# Reading a nanobody's interface with toluene monooxygenase

The surface this nanobody covers on toluene monooxygenase, from Actinomycetota, is a largely hydrophobic patch of strands bordered by loops and a helix. One strand offers its backbone for hydrogen bonding.

Target sequence: MALMPVQGQVLGDFVINLVPIDSEDSMDVVAEKIAYHSVNRRVAKQDKPLRVRHHGHVLPRDATAESAGVGALDYLEAFYSDGAP

Starting nanobody: QVQLVESGGGLVQAGGSLRLSCAASGSISSFDVIGWYRQAPGKQRELVAAITSDGSTYYADSVKGRFTISRGNAKNTVYLQMNSLSVEDTAVYYCAAYKLGEYGANLGGEENSYWGQGTQVTVSS

Computed backbone of the complex, before any changes:
């Protein structure tokens, strides 16, 4: 269990945050951490799952930051998905 | 009260090198992230490089391969080695340090961050 900062941005926000995540966090948890300061502020909450894009690829919701190869200070985009895996 | 002091800026010819230093004046050695930003006149401030407490690094694409961020032997000093400088690198360079809580910090903002006053880098052709 290790704290790792990433650059996180919610699609539709202009603000990028330094977001501390655990290497064992699932992408669902990572997305929630990225959304913390953006959703219900600069971006409206939606009744859809938030997904995480890394290097242009959408990561599986149950993948961990470690298993997906997410490194410290990597850029991650969280976005509301219409349910595609 | 923590203060960050940048040094090492100046005038340099294109193709040259400079090494910027950022020293924290307080006892805080546990900043989670230290970054270098730059701002050219009329431009938005941009993150150039960052380093974590465990030594992981980030570089903007515009400086990758030319700039290197590192921690010094002193606990609260961070360096930015800038090689192969061009006129596009002319800017005020700022050091920023972040203590990330459970919820993080805005990049480029003042929340949970400490900023220096900046050092001018001018690259002449």

At the start, the binder's CDR1 and CDR2 cover target Pro5 and Leu73, while CDR3 pairs with the backbone of target Ile16 and Leu18. Every structure and binding outcome here is computed, not measured. Numbering is sequential along each chain and follows no antibody scheme. Each variant is built on the template, the best design so far.

## 1. I51V/A105F/L107V

Binder Ile51 grazes target Leu73, and Ala105 pairs with the backbone of target Leu18. Binder Leu107 pairs with target Ile16 and rests against Gln7, Ile16 and Leu18. Should we prioritize this variant?

Result: No; predicted binding falls sharply, and the template stays. No reliable pose emerges. Changing two strand-pairing residues may disturb their alignment, but no single replacement can be blamed.

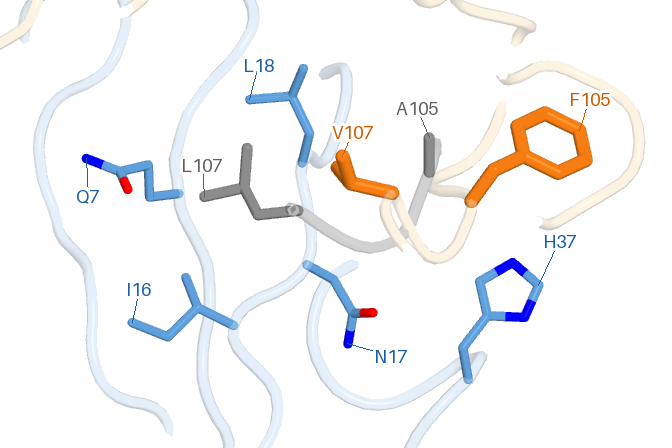
L107V and A105F, with old side chains gray and new ones orange, beside target Gln7, Ile16 and Leu18 in blue. Only one of the repeated predictions is pictured each time, with dashes for its possible hydrogen bonds; the description keeps to bonds found in a majority of the models.

## 2. G101P/A105V/G108F

Binder Gly101 brushes target Pro20, Ala105 bonds to target Leu18, and Gly108 has no lasting contact. How would you describe the impact of these replacements?

Result: Most likely positive, by prediction, and this variant becomes the template. Pro101, Val105 and Phe108 add no contacts themselves. However, binder Gly104 and Asn106 gain backbone hydrogen bonds to target His37 and Asn17, respectively, while binder Leu107 leaves target Gln7. Replacing flexible glycines and adding a strand-favoring valine may together steady CDR3.

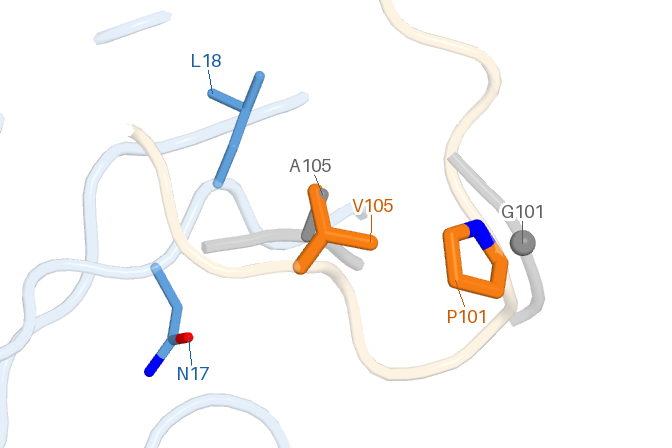
A105V and G101P with target Asn17 and Leu18.

## 3. G104D

Binder Gly104 makes a backbone hydrogen bond to target His37. What happens to binding when it becomes aspartate?

Result: Predicted binding deteriorates greatly, and the complex has no dependable arrangement. The loop probably needs glycine's small size or backbone freedom here.

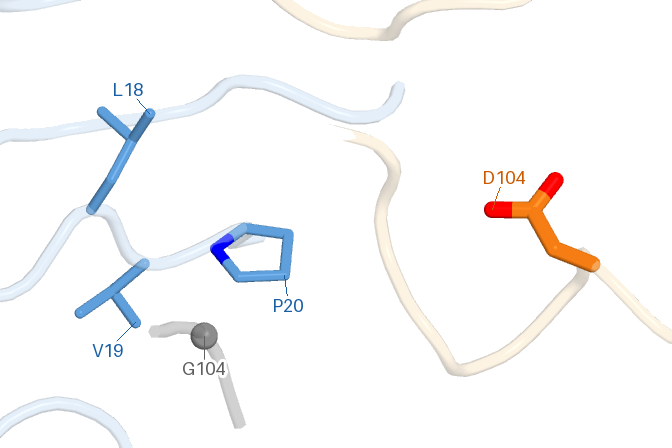
G104D laid onto the template's pose, near target Leu18, Val19 and Pro20.

## 4. I51L/S56Y/Y58V

Binder Ile51 grazes target Leu73, Ser56 skims target Ala72 and Leu73, and Tyr58 rests on that same leucine. Is this variant a priority to make?

Result: No; computed binding falls. Tyr56 now lies against target Ala72 and Val58 keeps target Leu73, but Leu51 loses touch and binder Asn106 loses its bond to target Asn17. The added contact apparently does not repay the losses.

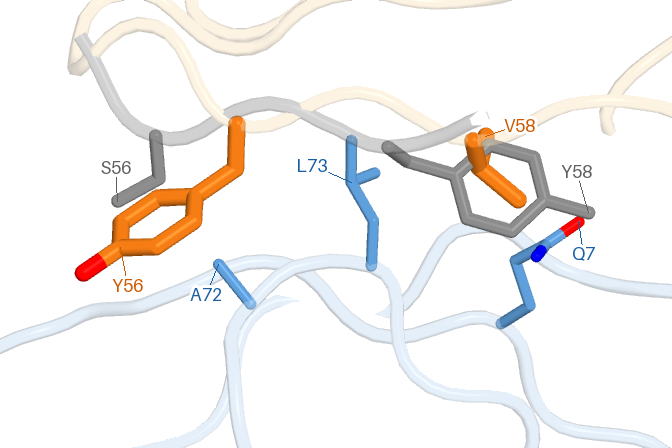
Y58V and S56Y with target Gln7, Ala72 and Leu73.

## 5. T52A/Y103D/N106M

Binder Thr52 covers target Pro5 and Leu73, and Tyr103 lies against target Lys33 and Tyr36. Binder Asn106 touches target Val15 and bonds to Asn17. What impact would you expect?

Result: Strongly negative, the prediction says. The binder cannot be placed with confidence, perhaps because three separate contact points change at once.

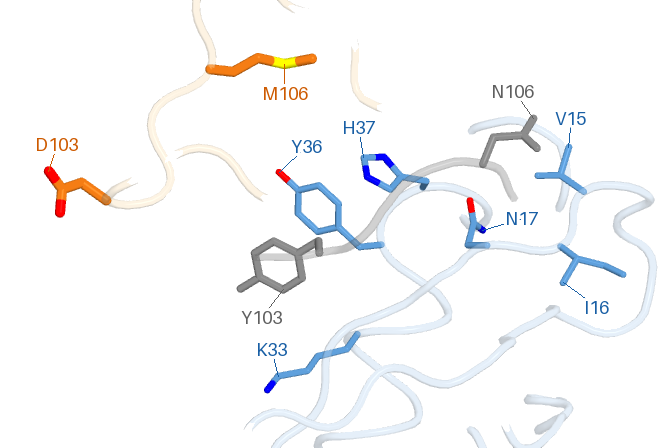
N106M and Y103D laid onto the template's pose, near target Val15, Asn17, Lys33 and Tyr36.

## 6. D32M/Y98A/V105H

Binder Asp32 has no stable contact, while Tyr98 leans on target Leu18 and Val105 pairs with that leucine's backbone. What happens when the binder carries these replacements?

Result: Modelled binding deteriorates severely, with no trustworthy pose. Losing a ring at 98 and adding one at 105 may upset the fit around target Leu18.

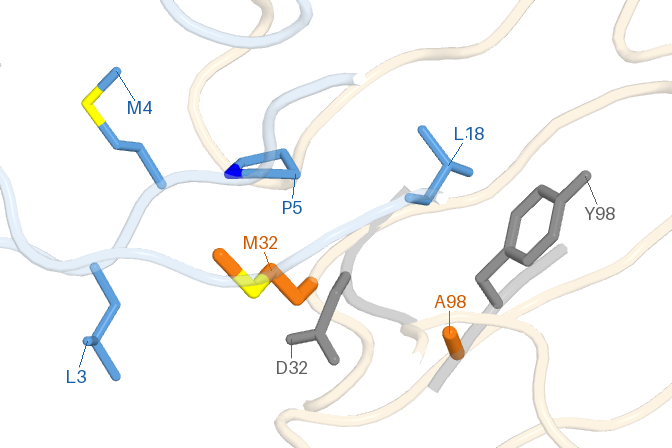
D32M and Y98A with target Leu3, Met4, Pro5 and Leu18.

## 7. V33T/T52V/L100W

Binder Val33 and Thr52 share target Pro5 and Leu73, with Val33 also reaching target Leu18. Binder Leu100 covers target Leu18 and Pro20. Should this variant go to the front of the queue?

Result: No; predicted binding drops steeply, and the placement is uncertain. Added polarity at 33, a lost hydroxyl at 52 or bulk at 100 could each contribute.

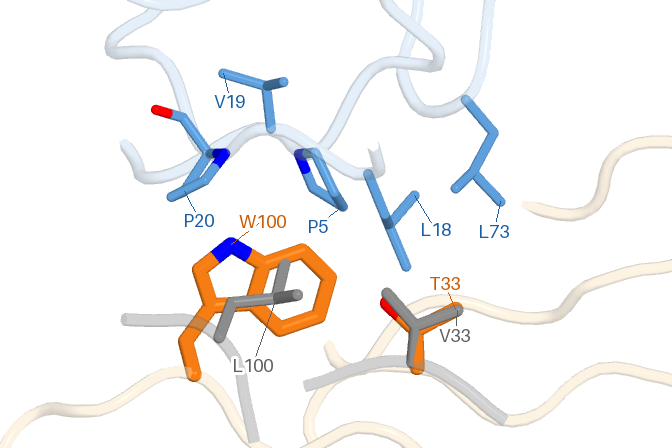
L100W and V33T laid onto the template's pose, near target Pro5, Leu18, Pro20 and Leu73.

## 8. I51W/P101I/Y103E

Binder Ile51 and Pro101 lightly touch target Leu73 and Pro20, respectively, and Tyr103 rests on target Lys33 and Tyr36. How would you judge the impact?

Result: Negative, most likely, as computed. Trp51 has no lasting contact, and Ile101 still brushes target Pro20. Glu103 touches target Tyr36 and His37 but not Lys33, despite their opposite charges. Binder Leu100 gains target Pro5, yet Gly104 loses its bond to target His37, suggesting a poorer fit along the helix.

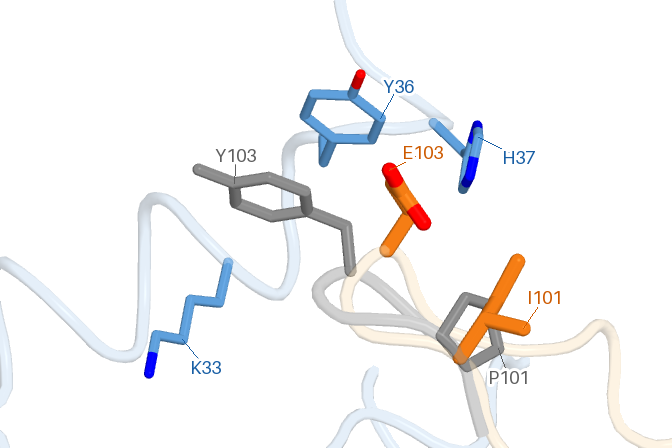
Y103E and P101I with target Lys33, Tyr36 and His37.

## 9. L100Y

Binder Leu100 sits against target Leu18 and Pro20. What happens to binding with tyrosine here?

Result: Binding is predicted to deteriorate greatly, and no convincing pose remains. A rigid ring with a polar tip probably fits this hydrophobic spot less well than leucine.

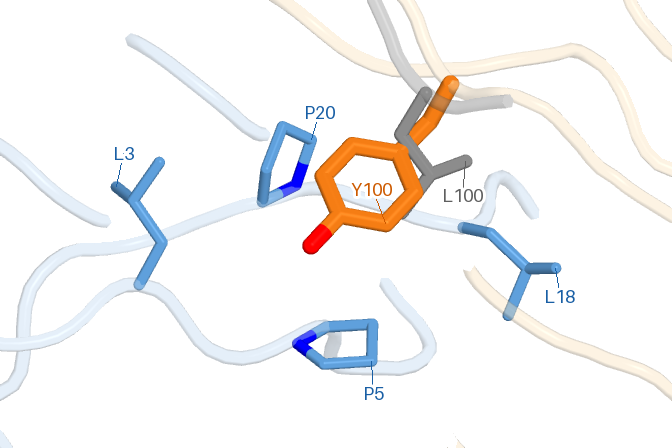
L100Y with target Leu3, Pro5, Leu18 and Pro20.

## 10. A50V/Y58W/L107W

Binder Ala50 skims target Leu73, and Tyr58 rests on it. Binder Leu107 covers target Ile16 and Leu18, pairing with the former's backbone. Would you prioritize these larger side chains?

Result: Set them aside; computed binding falls a long way. Val50 and Trp58 both meet target Leu73, and Trp107 keeps the old contacts while adding packing and a hydrogen bond with target Gln7. But binder Val33 loses target Leu73, and Asn106 loses its bond to target Asn17. The extra bulk may gain local contacts by displacing more useful ones.

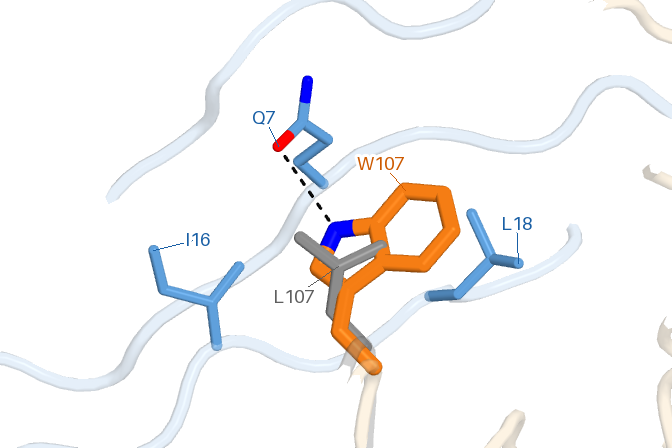
L107W with target Gln7, Ile16 and Leu18.

## 11. Y98F

Binder Tyr98 leans on target Leu18. What is the impact of removing only its hydroxyl?

Result: Strongly negative in the prediction. Phe98 still meets target Leu18, but the binder shifts and its Thr52 loses target Pro5. A polar tip at 98 may help set the pose, although no target contact shows how.

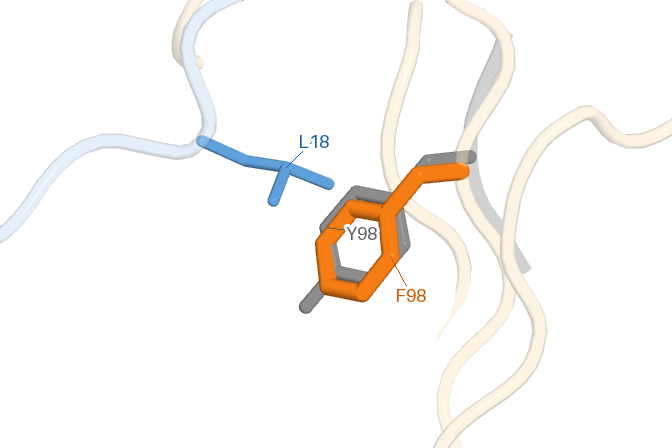
Y98F with target Leu18.

## 12. T52K/P101L/N106Y

Binder Thr52 covers target Pro5 and Leu73, Pro101 brushes target Pro20, and Asn106 engages target Val15 and Asn17. What becomes of binding?

Result: Expected binding deteriorates sharply, leaving no reliable picture of the complex. A charge against hydrophobic residues at 52, a looser loop at 101 and crowding at 106 are all plausible causes.

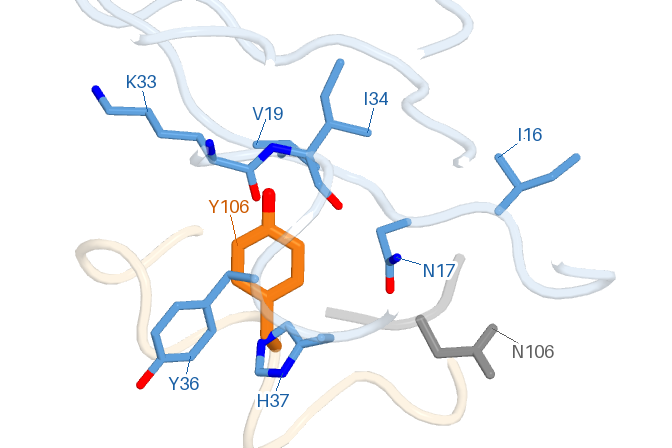
N106Y laid onto the template's pose, near target Ile16, Asn17 and His37.

## 13. L100F

Binder Leu100 contacts target Leu18 and Pro20. Does phenylalanine, a ring without a hydroxyl, deserve priority?

Result: No; predicted binding falls heavily, and the pose is unresolved. Since tyrosine fares similarly, the ring's size or shape is a likelier problem than polarity.

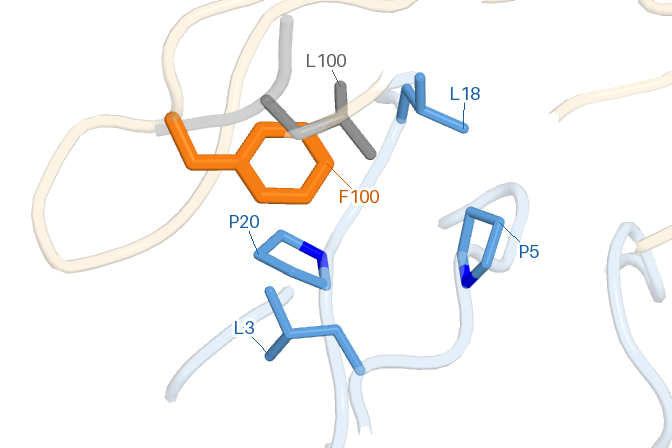
L100F with target Leu3, Pro5, Leu18 and Pro20.

## 14. Y98K

Binder Tyr98 lies against target Leu18. How would you describe the impact of a flexible, charged lysine?

Result: Strongly positive, as predicted, and this variant becomes the template. Lys98 only grazes target Leu18, while binder Leu100 now reaches target Pro5. Lysine may give Leu100 room while keeping a polar tip that phenylalanine and alanine lack. Variant 8 also gains that Pro5 contact, so it alone does not ensure improvement.

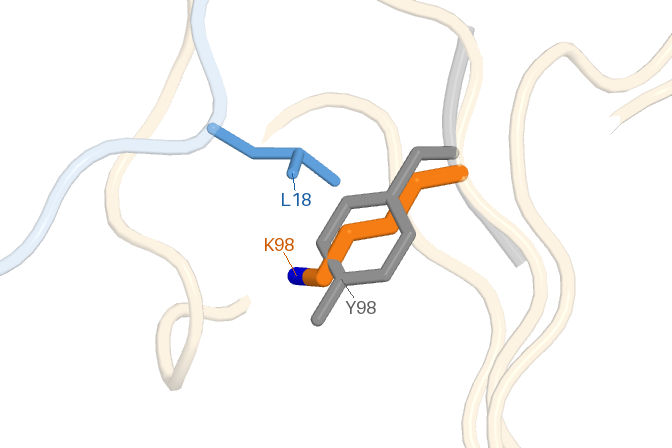
Y98K with target Leu18.

## 15. S56W/Y103F/G104V

Binder Ser56 skims target Ala72 and Leu73. Binder Tyr103 rests on target Lys33 and Tyr36 and, like Gly104, makes a backbone hydrogen bond to target His37. What happens with all three replaced?

Result: Modelled binding deteriorates greatly, without a credible pose. Losing Gly104 is a reasonable suspect given G104D, though the other replacements may contribute.

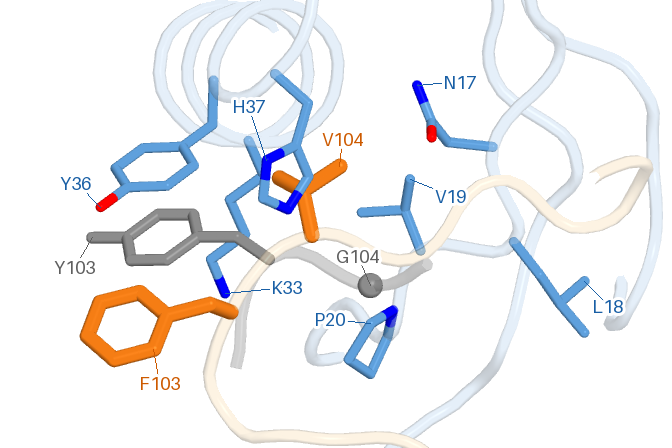
G104V and Y103F laid onto the template's pose, near target Val19, Lys33, Tyr36 and His37.

## 16. N106H

Binder Asn106 touches target Val15 and makes a backbone hydrogen bond to target Asn17. Should we prioritize histidine here?

Result: No; predicted binding falls. His106 keeps the Val15 contact but loses the hydrogen bond, probably because its ring cannot reproduce the geometry that asparagine allows.

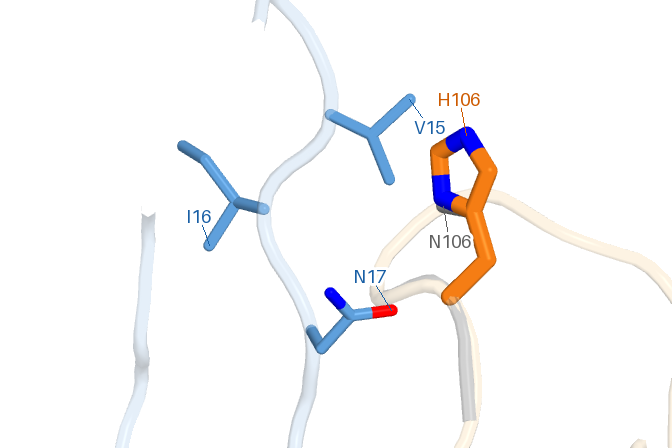
N106H with target Val15, Ile16 and Asn17.

## 17. T52W/L100I/F108V

Binder Thr52 covers target Pro5 and Leu73, Leu100 spans target Pro5, Leu18 and Pro20, and Phe108 brushes target Ile16. What impact do you anticipate?

Result: Strongly negative, as computed, with no dependable placement. Tryptophan may be too large for position 52, but its effect cannot be separated from the others.

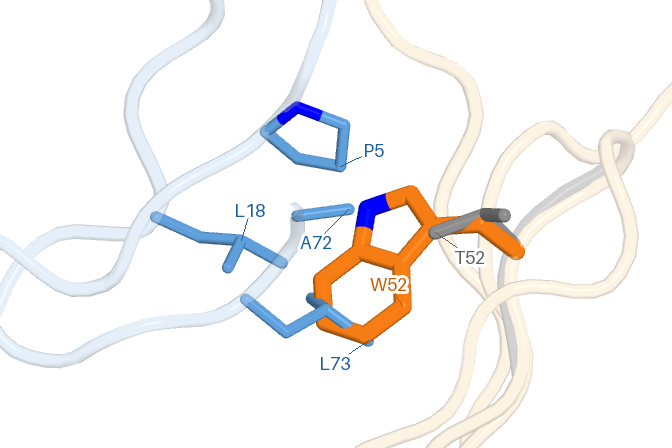
T52W laid onto the template's pose, near target Pro5, Leu18, Ala72 and Leu73.

## What this target wants

The best design is variant 14, which carries Y98K/G101P/A105V/G108F. It has a confidently modelled interface and is predicted to bind far better than the start.

Final nanobody: QVQLVESGGGLVQAGGSLRLSCAASGSISSFDVIGWYRQAPGKQRELVAAITSDGSTYYADSVKGRFTISRGNAKNTVYLQMNSLSVEDTAVYYCAAKKLPEYGVNLFGEENSYWGQGTQVTVSS

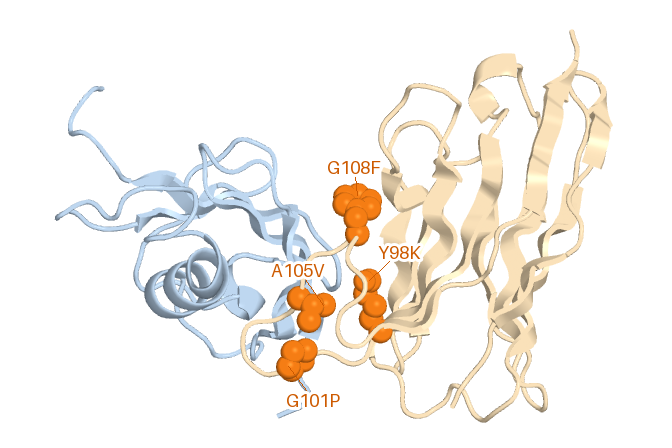
The final complex, with the target pale blue, the binder pale orange and side chains that differ from the start as orange spheres.

The predictions favor a CDR3 that follows the target's strand, with binder Val105 and Leu107 pairing with the backbone of target Leu18 and Ile16. They favor asparagine at 106 to bond with target Asn17 and glycine at 104 to bond with target His37, while binder Tyr103 lies along the helix. Pro101, Val105 and Phe108 earn credit only as a group.

On the hydrophobic patch, binder Val33 and Thr52 supply compact side chains over target Pro5 and Leu73, with Tyr58 alongside. Leucine is favored at 100, spanning target Pro5, Leu18 and Pro20, and flexible, polar-tipped lysine at 98.

The predictions argue against phenylalanine at 98, aromatic rings at 100, aspartate at 104 and histidine at 106. They also discourage bulk that adds local contacts at the expense of the existing hydrogen bonds.